Designing a nanobody against a DUF7344 domain-containing protein

The target is a DUF7344 domain-containing protein from Natrialbaceae: MDREETPREQFDEVFRALADRQRRIALACLLESERALTITELANEIIVREDETRETAPPAGELGRVRIELYHKQLPLLAESDLVRYSADRDRVEPTDRVDEIDSFLPVE

The starting nanobody, numbered sequentially along its chain: EVQLVESGGGLVQPGGSLRLSCAASGRGFILYTMGWFRQAPGKGRELVASISGRLGRTYYPDSVEGRFTISRDNAKRMVYLQMNSLRAEDTAVYYCAARRRFSDSDEYQYWGQGTQVTVSS

This is the structural model for those sequences.
């Protein structure tokens, strides 16, 4: 029995990648940056955006938690959907051209 | 990998207005900074407006500030240049250009074929 990959399977993969709010925020942060970000920089941007009322440094441990989630879960899922590229040895995260297809689903600001 | 096609050029009287359009095709439009350049006969190309991708930050040189407005529609993949209070020195071929962010080069890599703007009595 032959089975072939279809464009619908590719759409489903992208929509699953965008279902998580933190992944949508991460993509928005990358698109608003003038340069590729390290995982630590991206984590800081996410924390700032999720805590719009804070005027001080983030709580202890929050940065470490977000970094771990990015490295082990969020960036791999986004890369699998071809929405980001990241290099662990250079610690650089950047969006791919594919984000053009999904910008309308991302938060503004 | 972006193709650019300008339109909207023409003949206009001093003090008049003209709106240029640039249609972009290809992937990743939102990752591109878009610019309008002009080249008068016997002169080099001059940037007259630029606009960043998602945030839409704009830049204008002193020679056109207050008279020209760049805008973009990311959904339609369009870039516009509204030119008001046109002067004879604005006569030039106008080019739409694109520069991808996150590349190794800061130069504009993709160019349209140009559209002629002539400001004359």
């Amino acid at each position: 029995m032959d089975r072939e990959e279809t464009p619908r399977e590719q759409f489903d993969e992208v929509f699953r990648a965008l279902a998580d709010r933190q992944r949508r925020i991460a993509l928005a942060c990358l698109l608003e940056s003038e340069r590729a970000l390290t995982i630590t920089e991206l984590a800081n941007e996410i924390i700032v955006r999720e805590d719009e009322t804070r005027e001080t440094a983030p709580p202890a441990g929050e940065l470490g938690r977000v970094r771990i989630e990015l490295y082990h879960k969020q960036l791999p899922l986004l890369a699998e959907s071809d929405l980001v590229r990241y290099s662990a040895d250079r610690d650089r995260v950047e969006p791919t051209d594919r984000v053009d297809e999904i910008d309308s689903f991302l938060p503004v600001e | 990998e972006v193709q650019l096609v300008e339109s909207g050029g023409g003949l206009v009287q001093p003090g008049g207005s003209l709106r240029l359009s640039c249609a972009a095709s290809g992937r990743g439009f939102i990752l591109y900074t878009m610019g309008w350049f002009r080249q008068a006969p016997g002169k080099g190309r001059e940037l007259v407006a630029s606009i960043s991708g998602r945030l839409g930050r704009t830049y204008y040189p002193d020679s056109v500030e207050g008279r020209f407005t760049i805008s973009r529609d990311n959904a339609k993949r369009m870039v516009y240049l509204q030119m008001n209070s046109l002067r004879a020195e604005d006569t030039a071929v106008y080019y739409c250009a694109a520069r991808r962010r996150f590349s190794d080069s800061d130069e504009y890599q993709y160019w349209g074929q140009g559209t002629q703007v002539t400001v004359s009595s």

All structures and binding outcomes here come from computation, not experiment.

The starting design is the first baseline. In its CDR1 loop, G28 grazes target D97 and D100, and F29 grazes D100. Is G28H+F29Y predicted to strengthen the binder's hold? No, predicted binding is far weaker, and no reliable bound arrangement emerges. Histidine may crowd the space glycine leaves, but either mutation could be responsible.

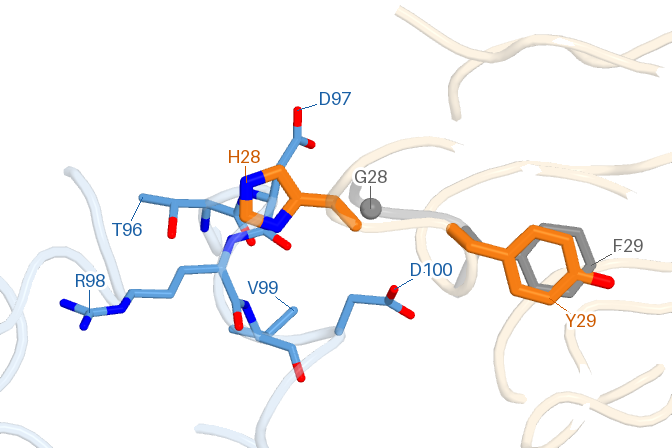
G28H+F29Y laid onto the baseline pose near target D97 and D100, with old side chains gray, new ones orange and target residues blue. Throughout, dashed lines are the polar contacts of just the one model drawn; the text counts only contacts that most of the models share.

Imagine changing only binder G28, beside target D97 and D100, with G28F. How would predicted affinity compare? It is far lower, and the binder's placement becomes uncertain. This position probably needs glycine's small size or backbone flexibility.

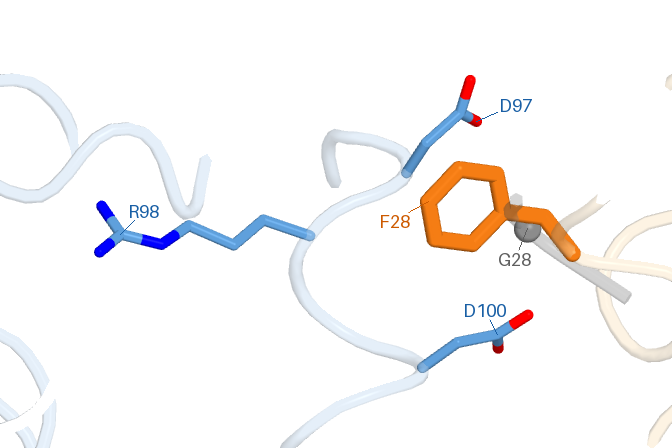
G28F near target D97, R98 and D100.

Binder S52 in CDR2, and R99 and Q109 in CDR3, have no steady target contacts. Would S52K+R99K+Q109D be worth keeping? No, predicted binding declines sharply. No dependable complex is modelled, and the original contacts do not explain the loss.

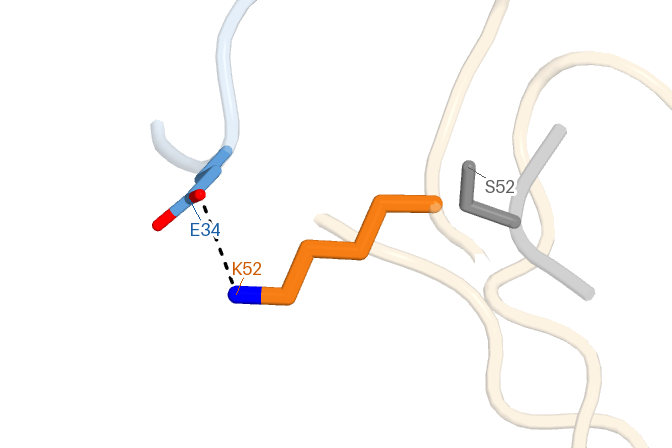
S52K near target E34.

Binder L31 in CDR1 rests against target P95, D97 and V99. True or false: L31S is predicted to favor binding. False; it strongly disfavors it, leaving no clear binding position. A small, polar serine probably cannot replace leucine's nonpolar contact with proline and valine.

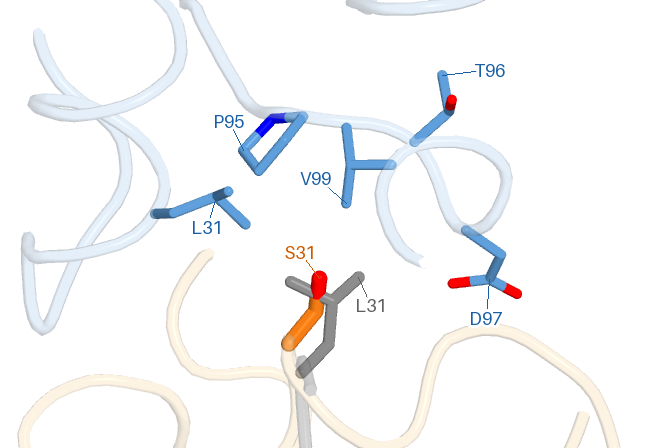
L31S near target P95, D97 and V99.

Binder R27 forms a salt bridge with target E101 but also lies against the like-charged R98. Does R27H make the binder stickier? No, it is predicted to be less sticky, with an uncertain placement. The shorter, mostly neutral histidine may give up more at E101 than it gains by easing repulsion.

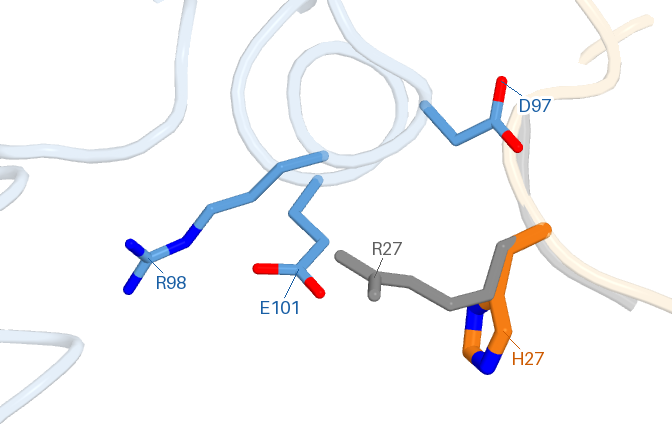
R27H near target D97, R98 and E101.

Besides R27's salt bridge and G28's light contacts, CDR1 offers I30, which packs against target L31, V99 and D103 and makes a backbone hydrogen bond to D100. Does R27L+G28R+I30A gain or lose predicted affinity? It loses a great deal, and no convincing complex forms. Lost charge pairing, crowding at 28 and reduced packing could all contribute.

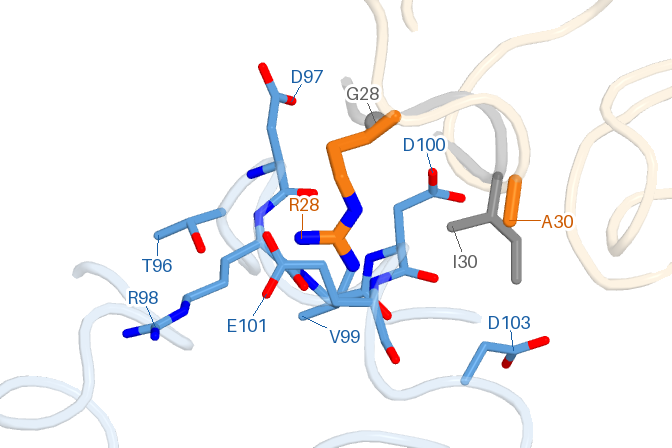
G28R and I30A laid onto the baseline pose near target D97, V99, D100 and D103.

Neither binder T33 in CDR1 nor S52 steadily touches the target. Is T33V+S52K expected to strengthen binding? No, predicted binding is much weaker, with no trustworthy placement. Both trials containing S52K have fared badly, but neither isolates it, and the contacts offer no explanation.

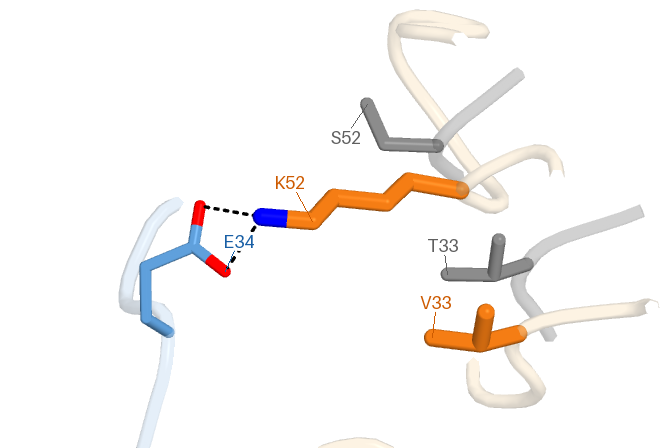
S52K and T33V near target E34.

Binder F102 in CDR3 lies against target R35, A36 and P95. Imagine a version differing only by F102V: how would its affinity compare? Predicted affinity is lower, and the bound arrangement is unclear. Valine is nonpolar too, but probably too short to cover the same surface.

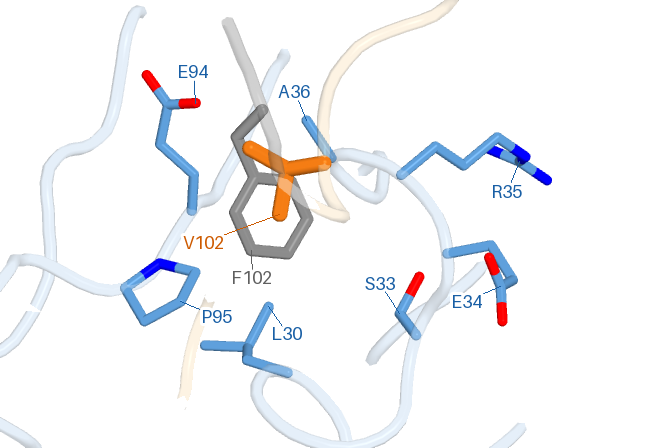
F102V near target R35, A36 and P95.

Binder R101 in CDR3 only brushes target S33 and E34. Would R101F be worth adopting? Yes, predicted binding improves, and this becomes the baseline. F101 packs against E34, binder S52 gains a hydrogen bond to E34, and I30 now packs against target D100. These gains apparently outweigh the loss of binder R57's salt bridge to E34.

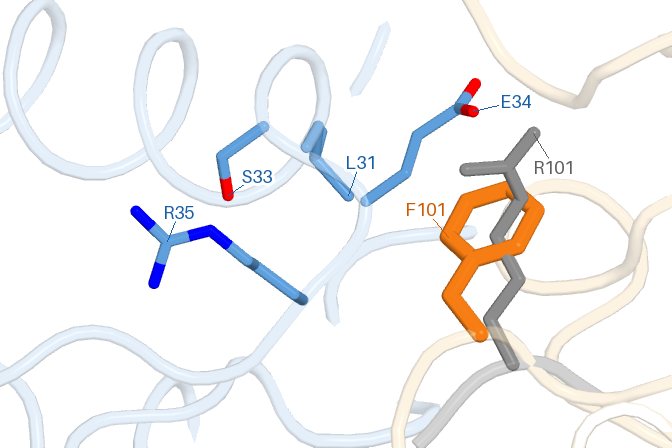
R101F near target S33 and E34.

In CDR2, R54 forms salt bridges with target E32 and D103, packs against L31 and hydrogen-bonds to the backbone of L106 and P107. Binder L55 rests on target E32. True or false: R54K+L55Y is predicted to favor binding. False; it is strongly unfavorable, and the binder finds no reliable position. Lysine keeps the charge but may not sustain arginine's branching hydrogen bonds, and tyrosine may be too bulky.

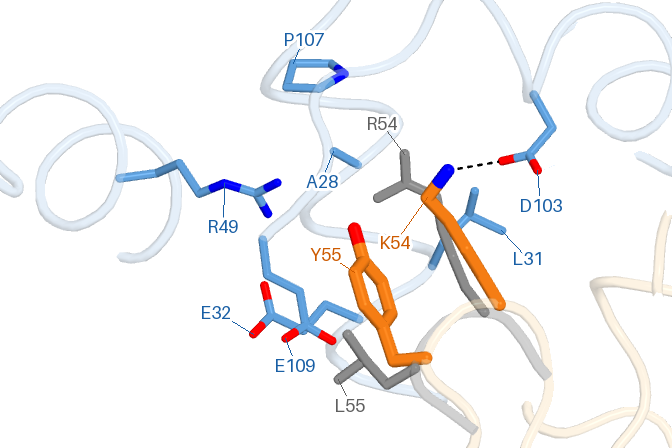
R54K+L55Y near target L31, E32, D103 and P107.

Binder I30 and L31 together cover target L31, P95, D97, V99, D100 and D103, while F102 covers target E34 to A36, E94 and P95. Does I30K+L31Q+F102V make the binder stickier? No, it is predicted to be far less sticky, with no credible complex. F102V has already hurt alone, and two polar replacements probably erode the nonpolar packing further.

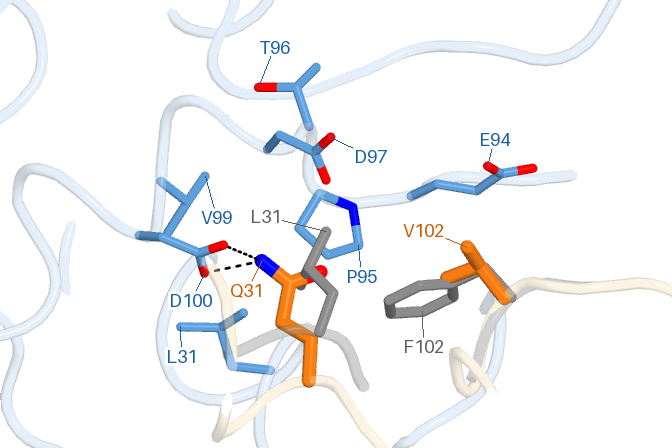
F102V and L31Q near target E94, P95, D97 and V99.

Binder L55 rests on target E32, and F101 on E34. Does L55I+F101R gain or lose predicted affinity? It gains and becomes the baseline. I55 packs against target E32 and E109 and makes a backbone hydrogen bond to E32, while the restored R101 hydrogen-bonds to the backbone of target L31 and S33. Binder R54 loses its E32 salt bridge but settles against D103 and L106. Only L55I now differs from the start, suggesting that isoleucine's branching seats the loops better.

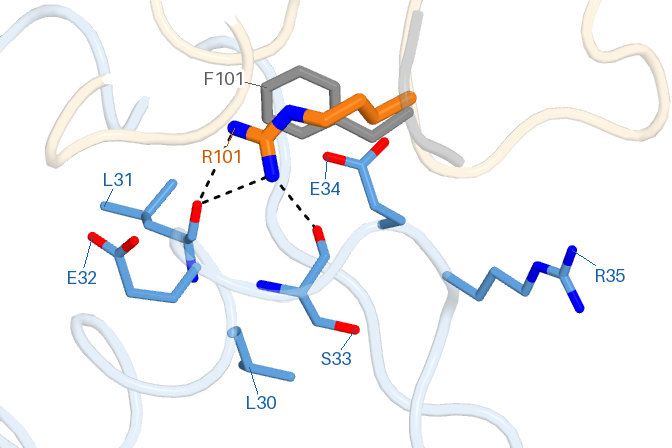
F101R near target L31, S33 and E34.

In this baseline, binder R27 only skims target D97, R98 and E101, F29 skims D100, and S52 hydrogen-bonds to E34. Is R27Y+F29Y+S52F predicted to strengthen binding? Yes, and all three mutations enter the baseline. Y27 packs against D97 and E101 and hydrogen-bonds to E101, Y29 makes a backbone hydrogen bond to D100, and F52 lies against E34, though a few packing contacts elsewhere are lost. Aromatic rings may suit the carbon stems of these acidic side chains, but no single mutation can take the credit.

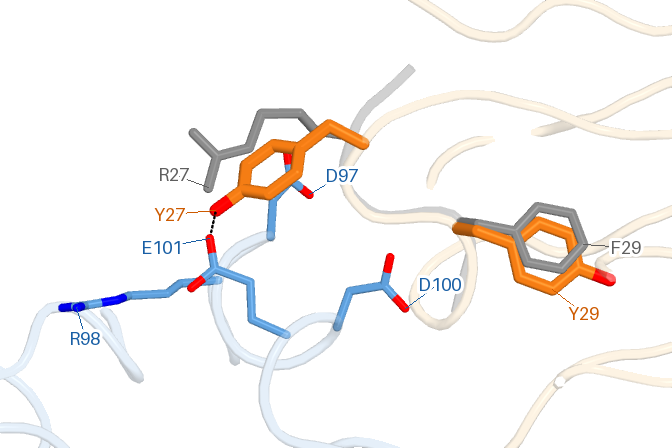
R27Y and F29Y near target D97, D100 and E101.

Binder R99 has no steady contact, whereas R100 forms a salt bridge with target D97. Imagine the R99M+R100N variant: how would its affinity compare? Predicted affinity is far lower. Neither new residue holds the target, and binder Y27 loses its grip on D97 and E101. New CDR3 contacts with target R90 and R92 suggest that the binder shifts, perhaps because the salt bridge anchored it.

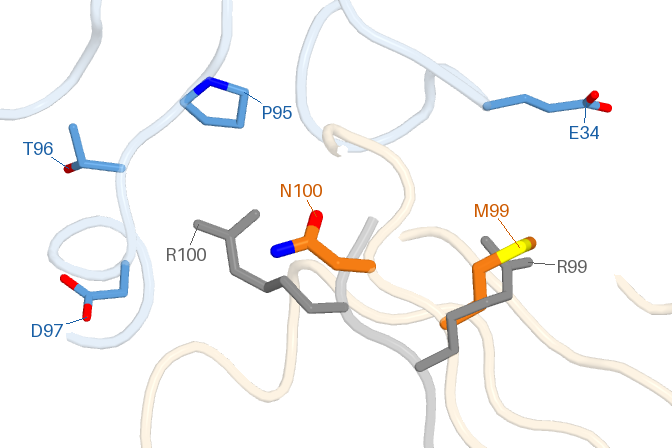
R100N and R99M near target P95 and D97.

Binder G26 just reaches target D100, and R101 hydrogen-bonds to the backbone of target L31 and S33. Would G26D+R101M be worth keeping? No, predicted binding falls steeply and the placement becomes unreliable. Aspartate may repel D100, and methionine cannot donate those hydrogen bonds. Since phenylalanine served at 101 earlier, arginine is not always required there.

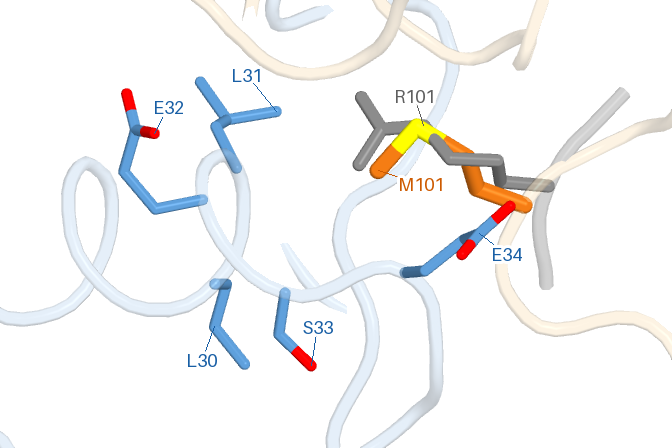
R101M near target L31 and S33.

Binder Y27 engages target D97 and E101, and F52 rests on E34. True or false: Y27R+F52K is predicted to favor binding. False; it strongly disfavors it. K52 still packs against E34, but R27 makes only glancing contacts, and binder L31 loses target L31 and T96. Neither new charge forms a salt bridge, so simply adding positive residues near acids seems insufficient.

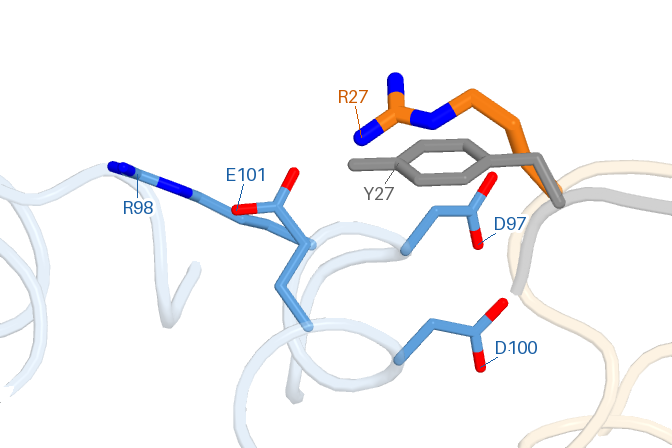
Y27R near target D97, R98, D100 and E101.

Binder G26 sits at the fringe of target D100, next to Y27 and its contacts with D97 and E101. Does G26L+Y27S make the binder stickier? No, it is predicted to be much less sticky. L26 finds no steady partner, and S27 only grazes D97. Serine keeps a hydroxyl but probably lacks tyrosine's reach and packing surface, though G26L may share the blame.

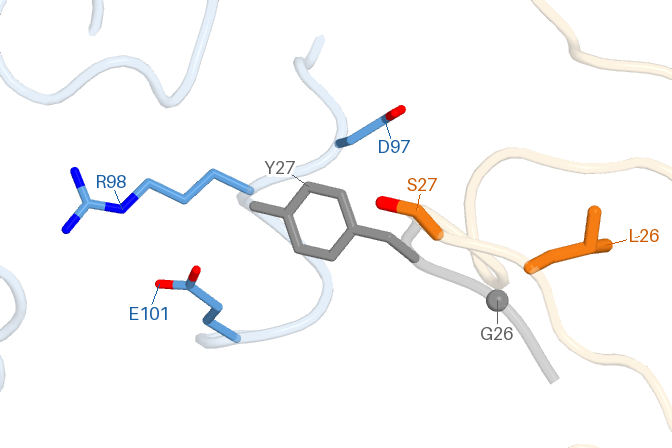
Y27S and G26L near target D97 and E101.

Binder Y29 makes a backbone hydrogen bond to target D100, and F102 covers target S33, R35, A36, E94 and P95. Does Y29H+F102S gain or lose predicted affinity? It loses heavily, with no dependable bound arrangement. Histidine could in principle keep a backbone bond, so removing the ring at 102 is the likelier cause, consistent with F102V.

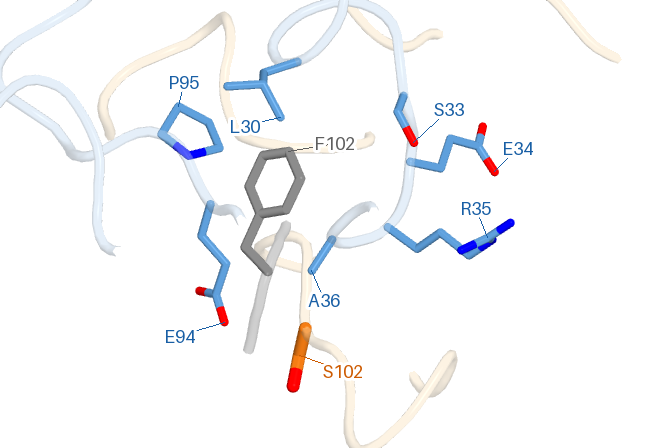
F102S near target R35, A36, E94 and P95.

Binder G28 now makes a backbone hydrogen bond to target D100, binder L31 packs against target L31 and P95 to D97, and F102 covers the patch around target A36. Is G28K+L31I+F102L predicted to strengthen binding? No, it greatly weakens it, and no clear complex emerges. Losing glycine fits the earlier results at 28, although even the conservative nonpolar swaps may spoil the fit.

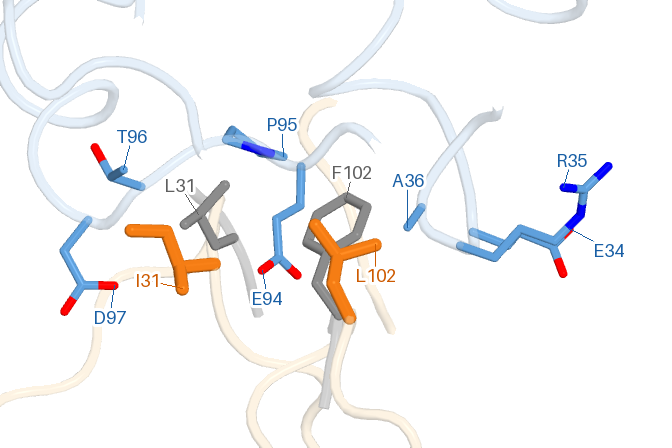
F102L and L31I near target R35, A36, P95 and D97.

The best design overall carries R27Y+F29Y+S52F+L55I. It is predicted to bind far better than the start, with moderate confidence in its modelled interface: EVQLVESGGGLVQPGGSLRLSCAASGYGYILYTMGWFRQAPGKGRELVASIFGRIGRTYYPDSVEGRFTISRDNAKRMVYLQMNSLRAEDTAVYYCAARRRFSDSDEYQYWGQGTQVTVSS

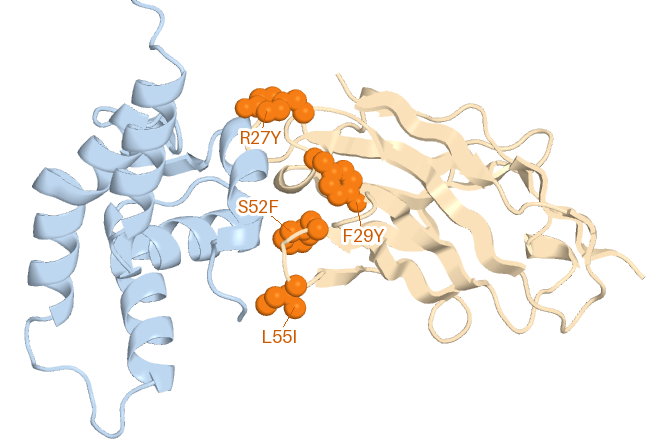
The final complex, with the target pale blue, the binder pale orange and side chains that differ from the start as orange spheres.

The predictions favor a binder that combines close packing with well-placed hydrogen bonds and salt bridges. Along target P95 to E101, they favor tyrosine at binder 27, glycine at 28 and a CDR1 backbone that bonds to D100, with Y29, I30 and L31 completing the loop. Binder R77, in the framework, and R100 pair with target D100 and D97 respectively.

Around target L31 to A36, the predictions favor an aromatic ring at binder 102, isoleucine at 55 and, as part of a combined change, phenylalanine at 52. Binder R54 links this region to target D103, L106 and P107, while R101 bonds to the target backbone. The models argue against adding bulk at binder 28, shrinking 31 or 102, placing short polar residues at 27, and assuming that lysine will help merely because the target is acidic.